# Designing a minibinder for a TfuA-related thioamidation protein

The target was a TfuA-related McrA-glycine thioamidation protein from Methanomicrobia, and the sequence used may represent one domain of it. Its binding site consisted mostly of loops, with exposed aromatic side chains and backbone groups available for hydrogen bonding.

Target sequence: MPERKVVVFLGPSLDTESAKNLLDADYRPPASRGDIFKAVQEGAGIIGLIDGVFFQACAIAHREILYALEEGVKVIGASSMGALRASELDLYGMEGVGRIYELYKSGVLVSDDEVALLFDPYTFRPLSEPLVNIRYNLELAEEKGIITKEVEEKILKVAKSLYYPERDYEIILSNAEEELNVDLKQLKKFLREERRDLKREDAIAALKRMKEIVEGDEKA

Starting design, a helical minibinder of 94 residues: MERIIAVVEILLAETDDGDEEVRELLKAFLRGLRNKESEREIIEKVKDAAKKNNSSEDIQDLFDQVENLQDLYQLLAIIAQTGDFDELLEYFLQ

The two are predicted to dock like this:
């Protein structure tokens, strides 16, 4: 079998160097409207949708993914736009990968604000922290006894009240200390030393899944 | 707000000096941000600049869909990286 063409739309969720070490693919910037049609027209057999544009007029339309699936293209979604779209279209054959996809699918996450972040438009370096990462790390801190459930919920409320480009841990924790009159020294240490990046973890999982599909094709 | 200014400055710095229409949109955005104008005022300022540069109904329809600064930033980033309004319209008006 000729090698399938693999196209992956990727931005701030995972750096391109790390991605290339995991999967040989045509890596493109965050997907915008028309990009999936174009990839299919160019002969893509596997499309990884990780990052994309959320402005409705420029966002990937559901019909583009449905068209790709109808053409026999394997479409994998994770982390960001891909997780949201997979939660909406997995019943039609799109494959969702990762924790963020599962959280959207189950209804724990609803809003695209959960995955929004500000990033450098050319390097894709993150400049803010996505709410879904903040949520996950606060949950981990509560599970480890670093903060109580009550404090976790109040800090998350502070984070949600911030416009997404302003979300970073320093700002959030400073506001929370002031509003709650609490000492968050242990939480700050945890976040410095042990924070996790759920969007990055899910992107890695999606690339590994796509590699499994490619390797399965080679065996067939 | 400072982080949005920084990314718009990056867009402007990477935009070709010959792309005056795109540069004028980015400058209008920056002026509004630096003057601490309201979200609504900034969006209208950039819409007005787009209208002066290109009176196409299709361009105006795109800007009319902008509801917040995130939408505005994402639209302008696409315009800046595409560099041509006509190409943008062909791409998004399928």
């Amino acid at each position: 079998m000729p090698e399938r063409k693999v196209v992956v739309f990727l931005g701030p969720s995972l750096d391109t160097e790390s991605a290339k070490n995991l999967l040989d693919a045509d890596y493109r910037p965050p997907a915008s409207r028309g990009d999936i049609f174009k990839a299919v027209q160019e002969g893509a057999g596997i499309i990884g949708l990780i990052d994309g544009v959320f402005f409705q007029a420029c966002a990937i339309a559901h019909r583009e993914i449905l068209y790709a699936l109808e053409e026999g293209v394997k479409v994998i979604g994770a982390s960001s736009m891909g997780a949201l779209r997979a939660s909406e279209l997995d019943l039609y054959g799109m494959e969702g990968v990762g924790r963020i996809y599962e959280l959207y699918k189950s209804g724990v996450l609803v809003s695209d604000d959960e995955v929004a972040l500000l990033f450098d438009p050319y390097t894709f370096r993150p400049l803010s922290e996505p709410l879904v990462n903040i949520r996950y790390n606060l949950e981990l801190a509560e599970e480890k006894g670093i903060i109580t459930k009550e404090v976790e919920e109040k800090i998350l409320k502070v984070a949600k009240s911030l416009y997404y480009p302003e979300r970073d841990y320093e700002i959030i924790l400073s506001n929370a200390e002031e509003e709650l009159n609490v000492d968050l020294k242990q939480l700050k240490k945890f976040l410095r030393e042990e924070r996790r990046d759920l969007k990055r973890e899910d992107a890695i999982a999606a690339l590994k899944r796509m590699k499994e599909i490619v390797e399965g094709d080679e065996k067939a | 707000m400072e982080r949005i200014i920084a990314v718009v400055e990056i867009l402007l710095a990477e935009t070709d000096d010959g792309d005056e229409e795109v540069r004028e949109l980015l400058k209008a955005f920056l002026r509004g941000l630096r003057n601490k104008e309201s979200e609504r005022e900034i969006i209208e300022k950039v819409k007005d600049a787009a209208k002066k540069n290109n009176s196409s109904e299709d361009i105006q329809d795109l800007f009319d869909q902008v509801e917040n600064l995130q939408d505005l930033y994402q639209l302008l980033a696409i315009i800046a990286q595409t560099g041509d309004f006509d190409e943008l319209l062909e791409y998004f008006l399928q």

All structures and effects described here came from computational prediction, and real binding may differ.

Binder helix 1 lay along the target's Leu118, Pro121 and Tyr122. Helix 5 crossed the target's Val53–Phe55 loop, and helix 6 reached its Ser32 and Arg33. Each round mutated the incumbent, meaning the best design up to that point.

## Helix 1 and its neighbor, helix 5

Round 1 put leucine in place of binder Ile4 and isoleucine in place of Gln74. Relative to the incumbent, predicted affinity was essentially neither raised nor lowered. Ile4 had rested on the target's Pro165, whereas leucine only grazed Leu118 and Tyr163. Isoleucine at 74 lost glutamine's hydrogen bonds to the backbone of target Phe54 and Phe55 but lay against Val53 and Phe55, so nonpolar contact may have compensated. The starting design stayed.

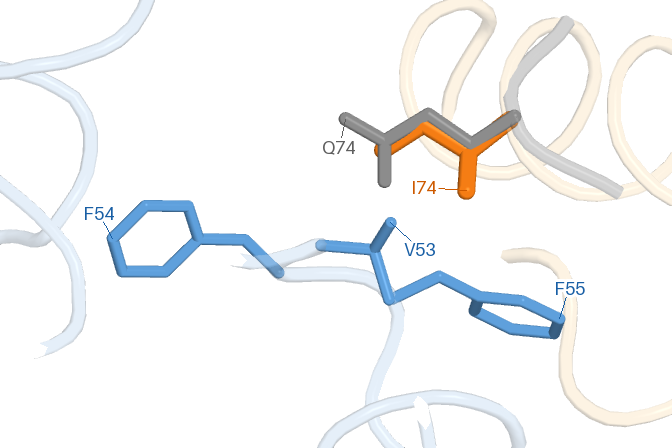
Isoleucine in place of binder Gln74 near target Val53, Phe54 and Phe55, with the old side chain gray, the new one orange and target residues blue. Here and below, any dashes link polar atoms that lie close in one sampled model; the text follows the consensus of the predictions, so the two can differ.

The round 2 variant, with lysine in place of Arg3 and asparagine in place of Glu14, was predicted to bind more strongly and became the incumbent. Lysine kept arginine's salt bridge to target Asp168 and hydrogen bond to the Leu127 backbone, gave up the bond to Pro165, and settled against Leu127. Asparagine touched target Tyr122 as glutamate had, without the charge. Binder Tyr91 also gained contact with target Arg33. Neither mutation could be credited separately.

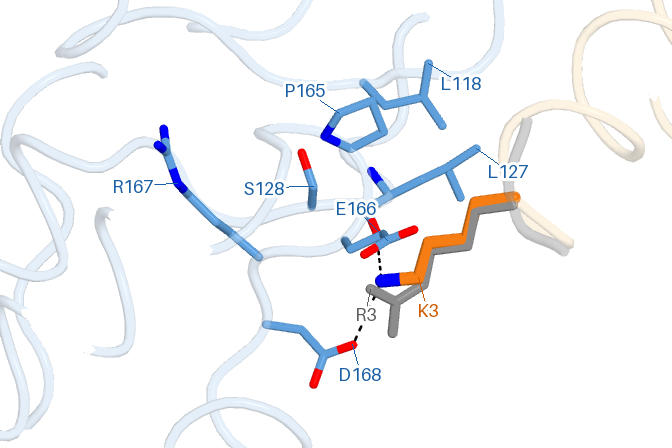
Lysine in place of binder Arg3, with target residues including Leu127, Pro165 and Asp168.

In round 3, with tyrosine in place of Ile10, the modelled interaction was weakened. Isoleucine had touched both Pro121 and Tyr122 of the target, but tyrosine reached only Tyr122. A compact branched side chain apparently suited this loop better than a long ring, even though binder Tyr73 gained contact with target Leu118. Ile10 was retained.

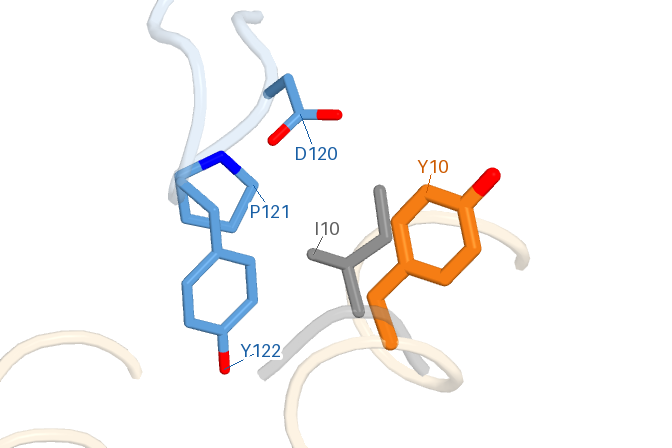
Tyrosine in place of binder Ile10, beside target Asp120, Pro121 and Tyr122.

## Helix 6 and the central loops

For round 4, tyrosine in place of Phe92, the computed effect on binding was about null. The binder's ring exchanged contacts with target Arg33 and Cys58 for one with Ala57, suggesting that this edge could accommodate either aromatic residue. The incumbent was unchanged.

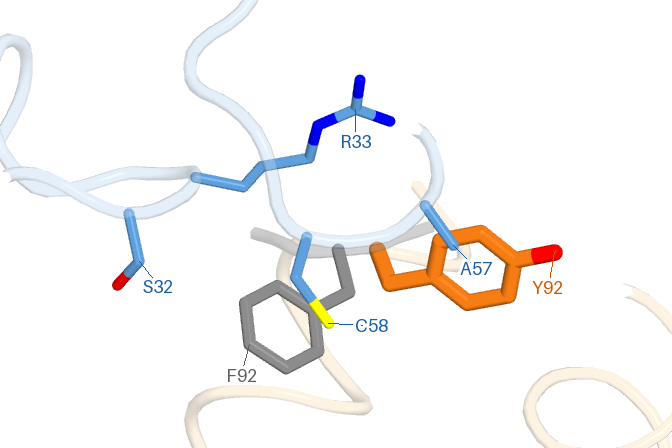
Tyrosine in place of binder Phe92, with target Ser32, Arg33, Ala57 and Cys58.

Round 5 combined methionine in place of Leu11, alanine in place of Val66 and aspartate in place of Gln74. The expected effect on affinity was detrimental. Alanine still touched target Phe55, and aspartate kept the backbone hydrogen bonds to Phe54 and Phe55. Methionine, however, lost leucine's contact with target Tyr122, and binder Ile10 lost Pro121. Looser packing along helix 1 was a plausible cause, though it was not isolated. None of the mutations was kept.

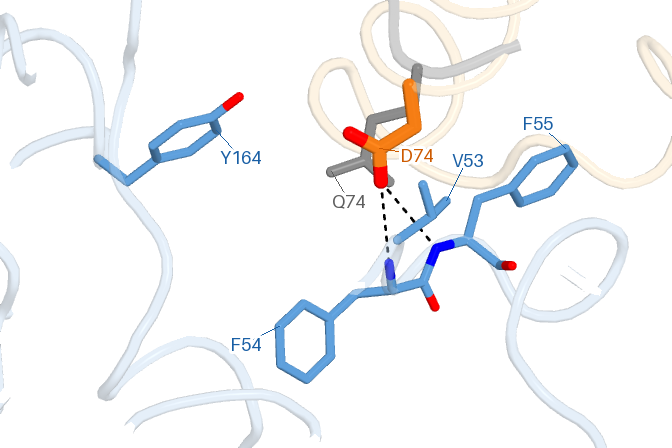
Aspartate in place of binder Gln74, with target Val53, Phe54, Phe55 and Tyr164.

Round 6 assessed phenylalanine in place of Leu11, histidine in place of Gln81 and alanine in place of Phe92. Predicted binding was far weaker than the incumbent's, and the variant was dropped. Phenylalanine at 11 preserved contact with target Pro121 and Tyr122. Histidine still met Tyr122 but lost glutamine's hydrogen bond to the Pro121 backbone. Alanine, lacking the ring that had covered target Arg33 and Cys58, only brushed Arg33 and Ala57. Both losses could have contributed.

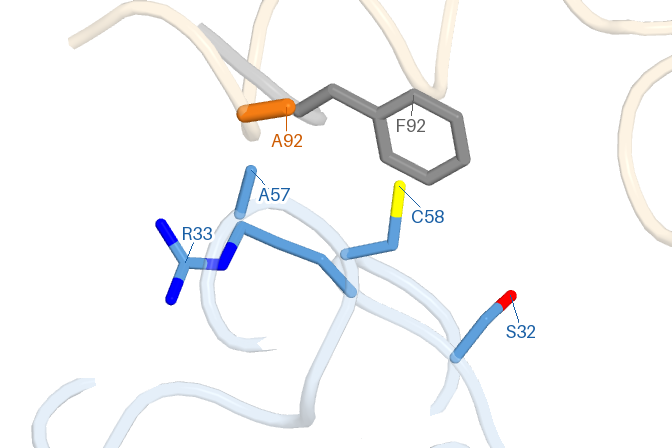
Alanine in place of binder Phe92, with target Ser32, Arg33, Ala57 and Cys58.

## Helix 5 along the Phe55 and Pro121 loops

Round 7 introduced asparagine in place of Asp71, arginine in place of Gln74 and methionine in place of Gln81. Modelled affinity fell far below that of the incumbent, which remained. Asparagine kept the contact with target Phe55. Arginine lay against target Phe54 and Tyr164 without glutamine's backbone hydrogen bonds, and methionine touched Pro121 but could not hydrogen-bond as glutamine had. Helix 5 thus lost polar anchors on both loops, a likely reason for the decline.

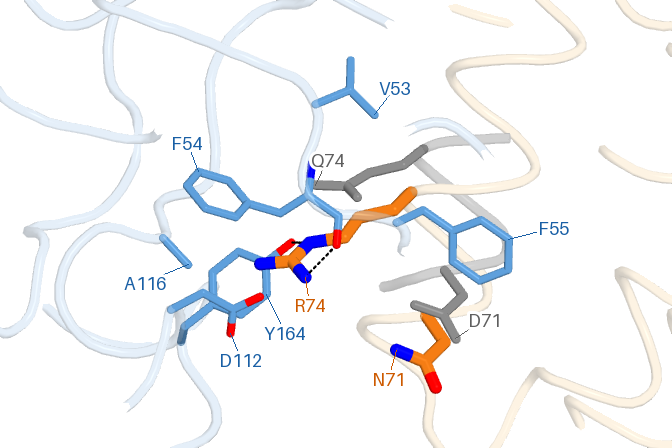
Arginine in place of binder Gln74 and asparagine in place of Asp71, with target residues including Phe54, Phe55 and Tyr164.

The round 8 variant, with glutamate in place of Gln74, was expected to bind more strongly and took over as incumbent. Glutamate retained the contact with target Val53 and the hydrogen bonds to the Phe54 and Phe55 backbone, and added packing against Phe54. A carboxylate is a good acceptor for backbone NH groups, which may explain the gain at the same side-chain length. The shorter aspartate had also made these bonds in round 5, but its companion mutations obscured its own effect.

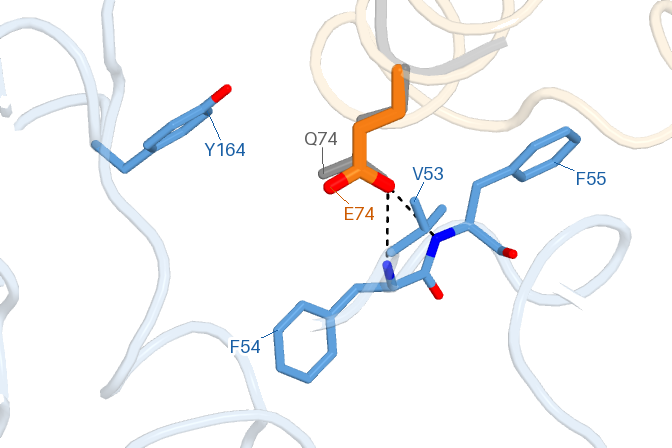
Glutamate in place of binder Gln74, with target Val53, Phe54, Phe55 and Tyr164.

In round 9, with proline in place of Glu39 and valine in place of Gln81, the predicted interaction was weakened. Binder position 39 had no consistent target contact in either form. Valine lost both the hydrogen bond to target Pro121 and the contact with Tyr122, making it the more direct suspect, although proline might have disturbed helix 3. Both were discarded.

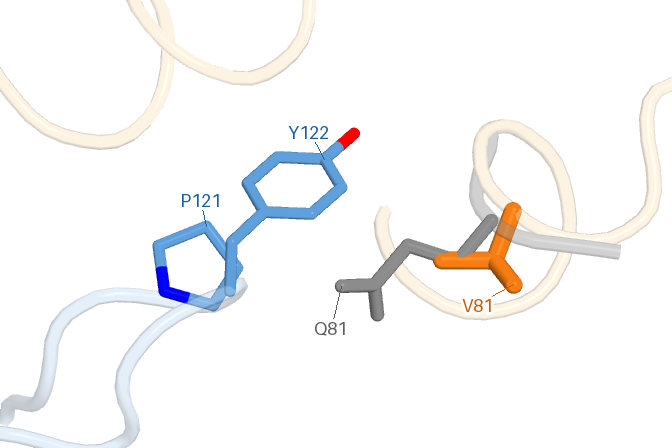
Valine in place of binder Gln81, with target Pro121 and Tyr122.

## The rim of the interface

For round 10, with proline in place of Glu2, methionine in place of Ile4 and lysine in place of Tyr91, the computed effect on binding was favorable. Position 2 went from no lasting contact to grazing target Glu166. Position 4 shifted from target Tyr163 and Pro165 to Leu118, while binder Met1 traded a backbone hydrogen bond to Glu166 for contact with Tyr163. Tyr91 had leaned on target Arg33, whereas lysine hydrogen-bonded to Ser32 and formed a salt bridge with Asp35. That charge pairing was an attractive explanation, but was never tested alone. All three mutations entered the incumbent.

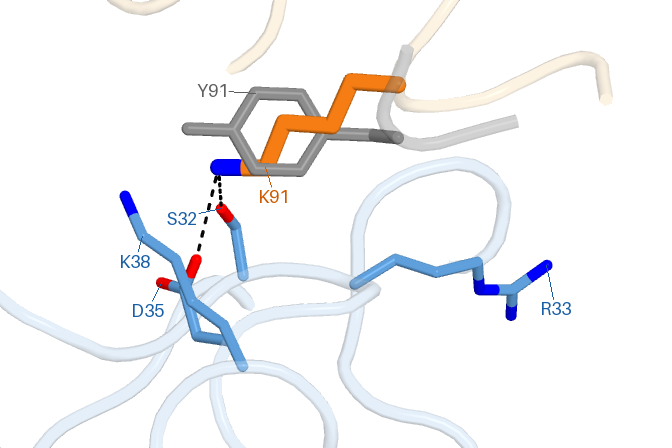
Lysine in place of binder Tyr91, with target Ser32, Arg33, Asp35 and Lys38.

Round 11 put glutamate in place of Gly18 and proline in place of Leu69. No appreciable effect on affinity was expected. Binder position 18 stayed clear of the target. Proline kept only a trace of leucine's contact with target Tyr163, while binder Lys3 gained contacts with target Ser128 and Glu166. The incumbent stood.

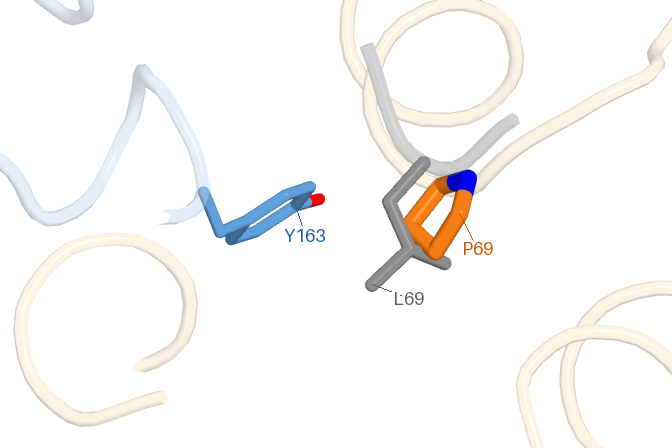
Proline in place of binder Leu69, beside target Tyr163.

## Around Leu118, Pro121 and Tyr163

Round 12 examined leucine in place of Val7, proline in place of Leu69 and valine in place of Gln81. Predicted binding was weaker than the incumbent's, and nothing was carried forward. Val7 had sat against target Leu118 and Pro121. Leucine spread over Leu118, Phe119, Asp120 and Leu127 but left Pro121. Proline again skimmed target Tyr163, and valine again lost Gln81's contacts. Since Pro69 had been tolerated in round 11, positions 7 and 81 were the likelier causes.

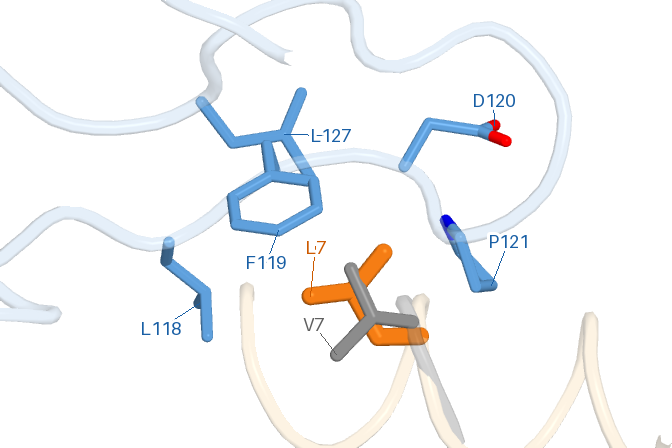
Leucine in place of binder Val7, with target Leu118, Phe119, Asp120, Pro121 and Leu127.

Round 13 tested proline in place of Leu69 alone. Modelled affinity was about level with the incumbent's, so leucine stayed. The contact with target Tyr163 disappeared, and binder Lys3 again picked up Ser128 and Glu166. Either Leu69 contributed little or those gains offset its loss.

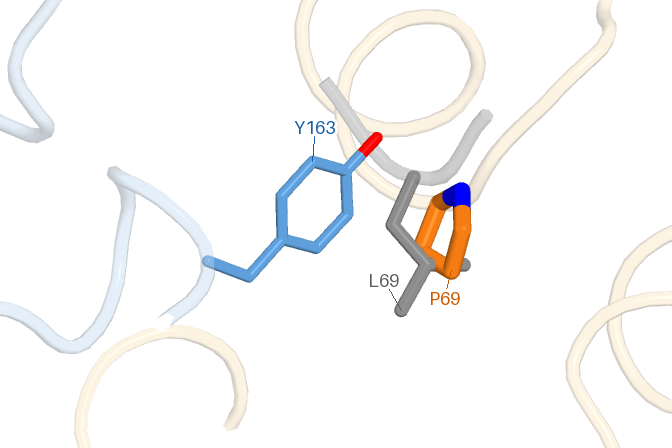
Proline in place of binder Leu69, shown with target Tyr163.

The round 14 variant, with methionine in place of Asp71 and phenylalanine in place of Gln81, was predicted to bind less strongly and was set aside. Methionine maintained the contact with target Phe55. Phenylalanine lay against target Pro121 and Tyr122 but offered no hydrogen bond, suggesting that packing could not replace glutamine's amide. Binder Leu11 also lost target Tyr122, and Glu74 lost its packing against Phe54.

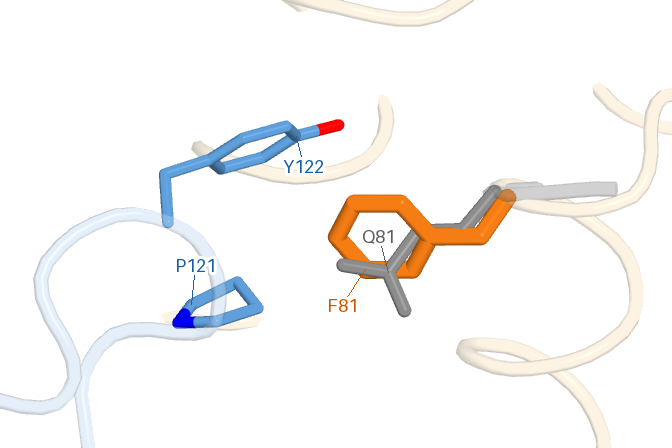
Phenylalanine in place of binder Gln81, with target Pro121 and Tyr122.

In round 15, with isoleucine in place of both Met4 and Val7 and methionine in place of Leu75, the computed interaction was greatly weakened. Each position kept its target partners, with Ile4 adding Pro165, Ile7 adding Leu127 and Met75 still meeting Phe55. Elsewhere, binder Ile10 lost target Pro121, and binder Gln70 lost its backbone hydrogen bond to Tyr163. Extra bulk at 7 may have shifted the helices, but the contacts did not clearly explain so large a drop. The incumbent was retained.

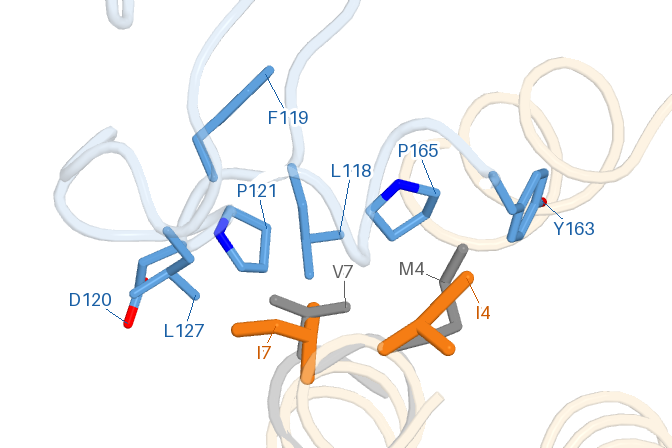
Isoleucine in place of binder Val7 and Met4, with target residues including Leu118, Pro121, Leu127 and Pro165.

## The final design

The best design was the round 10 variant, which differed from the start by Pro2, Lys3, Met4, Asn14, Glu74 and Lys91. It was predicted to bind far more strongly than the starting design, with a confidently modelled interface.

Final sequence: MPKMIAVVEILLANTDDGDEEVRELLKAFLRGLRNKESEREIIEKVKDAAKKNNSSEDIQDLFDQVENLQDLYELLAIIAQTGDFDELLEKFLQ

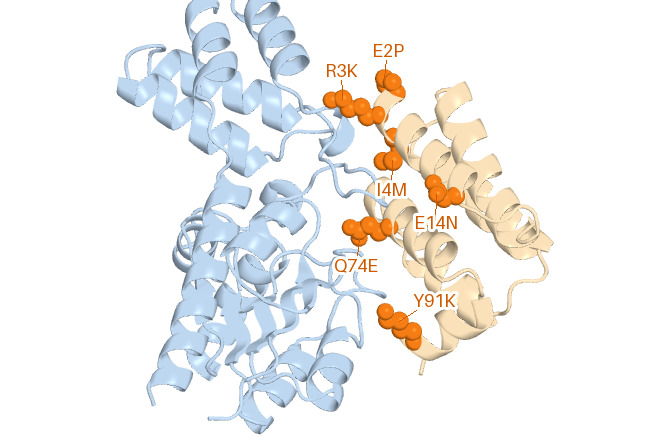
The final complex, with the target pale blue, the binder pale orange and side chains that differ from the start as orange spheres.

## What the target favored

The predictions favored side chains that hydrogen-bonded to the target's loop backbone. Glutamate at binder position 74, facing Phe54 and Phe55, was the only gain traced to a single mutation. Glutamine suited position 81, facing Pro121: every replacement lost that bond and fared worse, although always alongside other mutations.

Around these anchors, the models favored modest aliphatic residues at binder positions 7, 10 and 11 against the target's Leu118, Pro121 and Tyr122. Binder Val66 and Leu75 lay against target Phe55, and an aromatic ring suited position 92. At the rim, lysines at binder positions 3 and 91 paired with target Asp168 and Asp35, each arriving as part of a favorable combination. Position 69 tolerated proline.

The predictions argued against tyrosine at 10 and, less directly, against enlarging Val7, replacing Gln81, placing arginine at 74 or removing the ring at 92. Touching more target residues did not by itself improve predicted binding.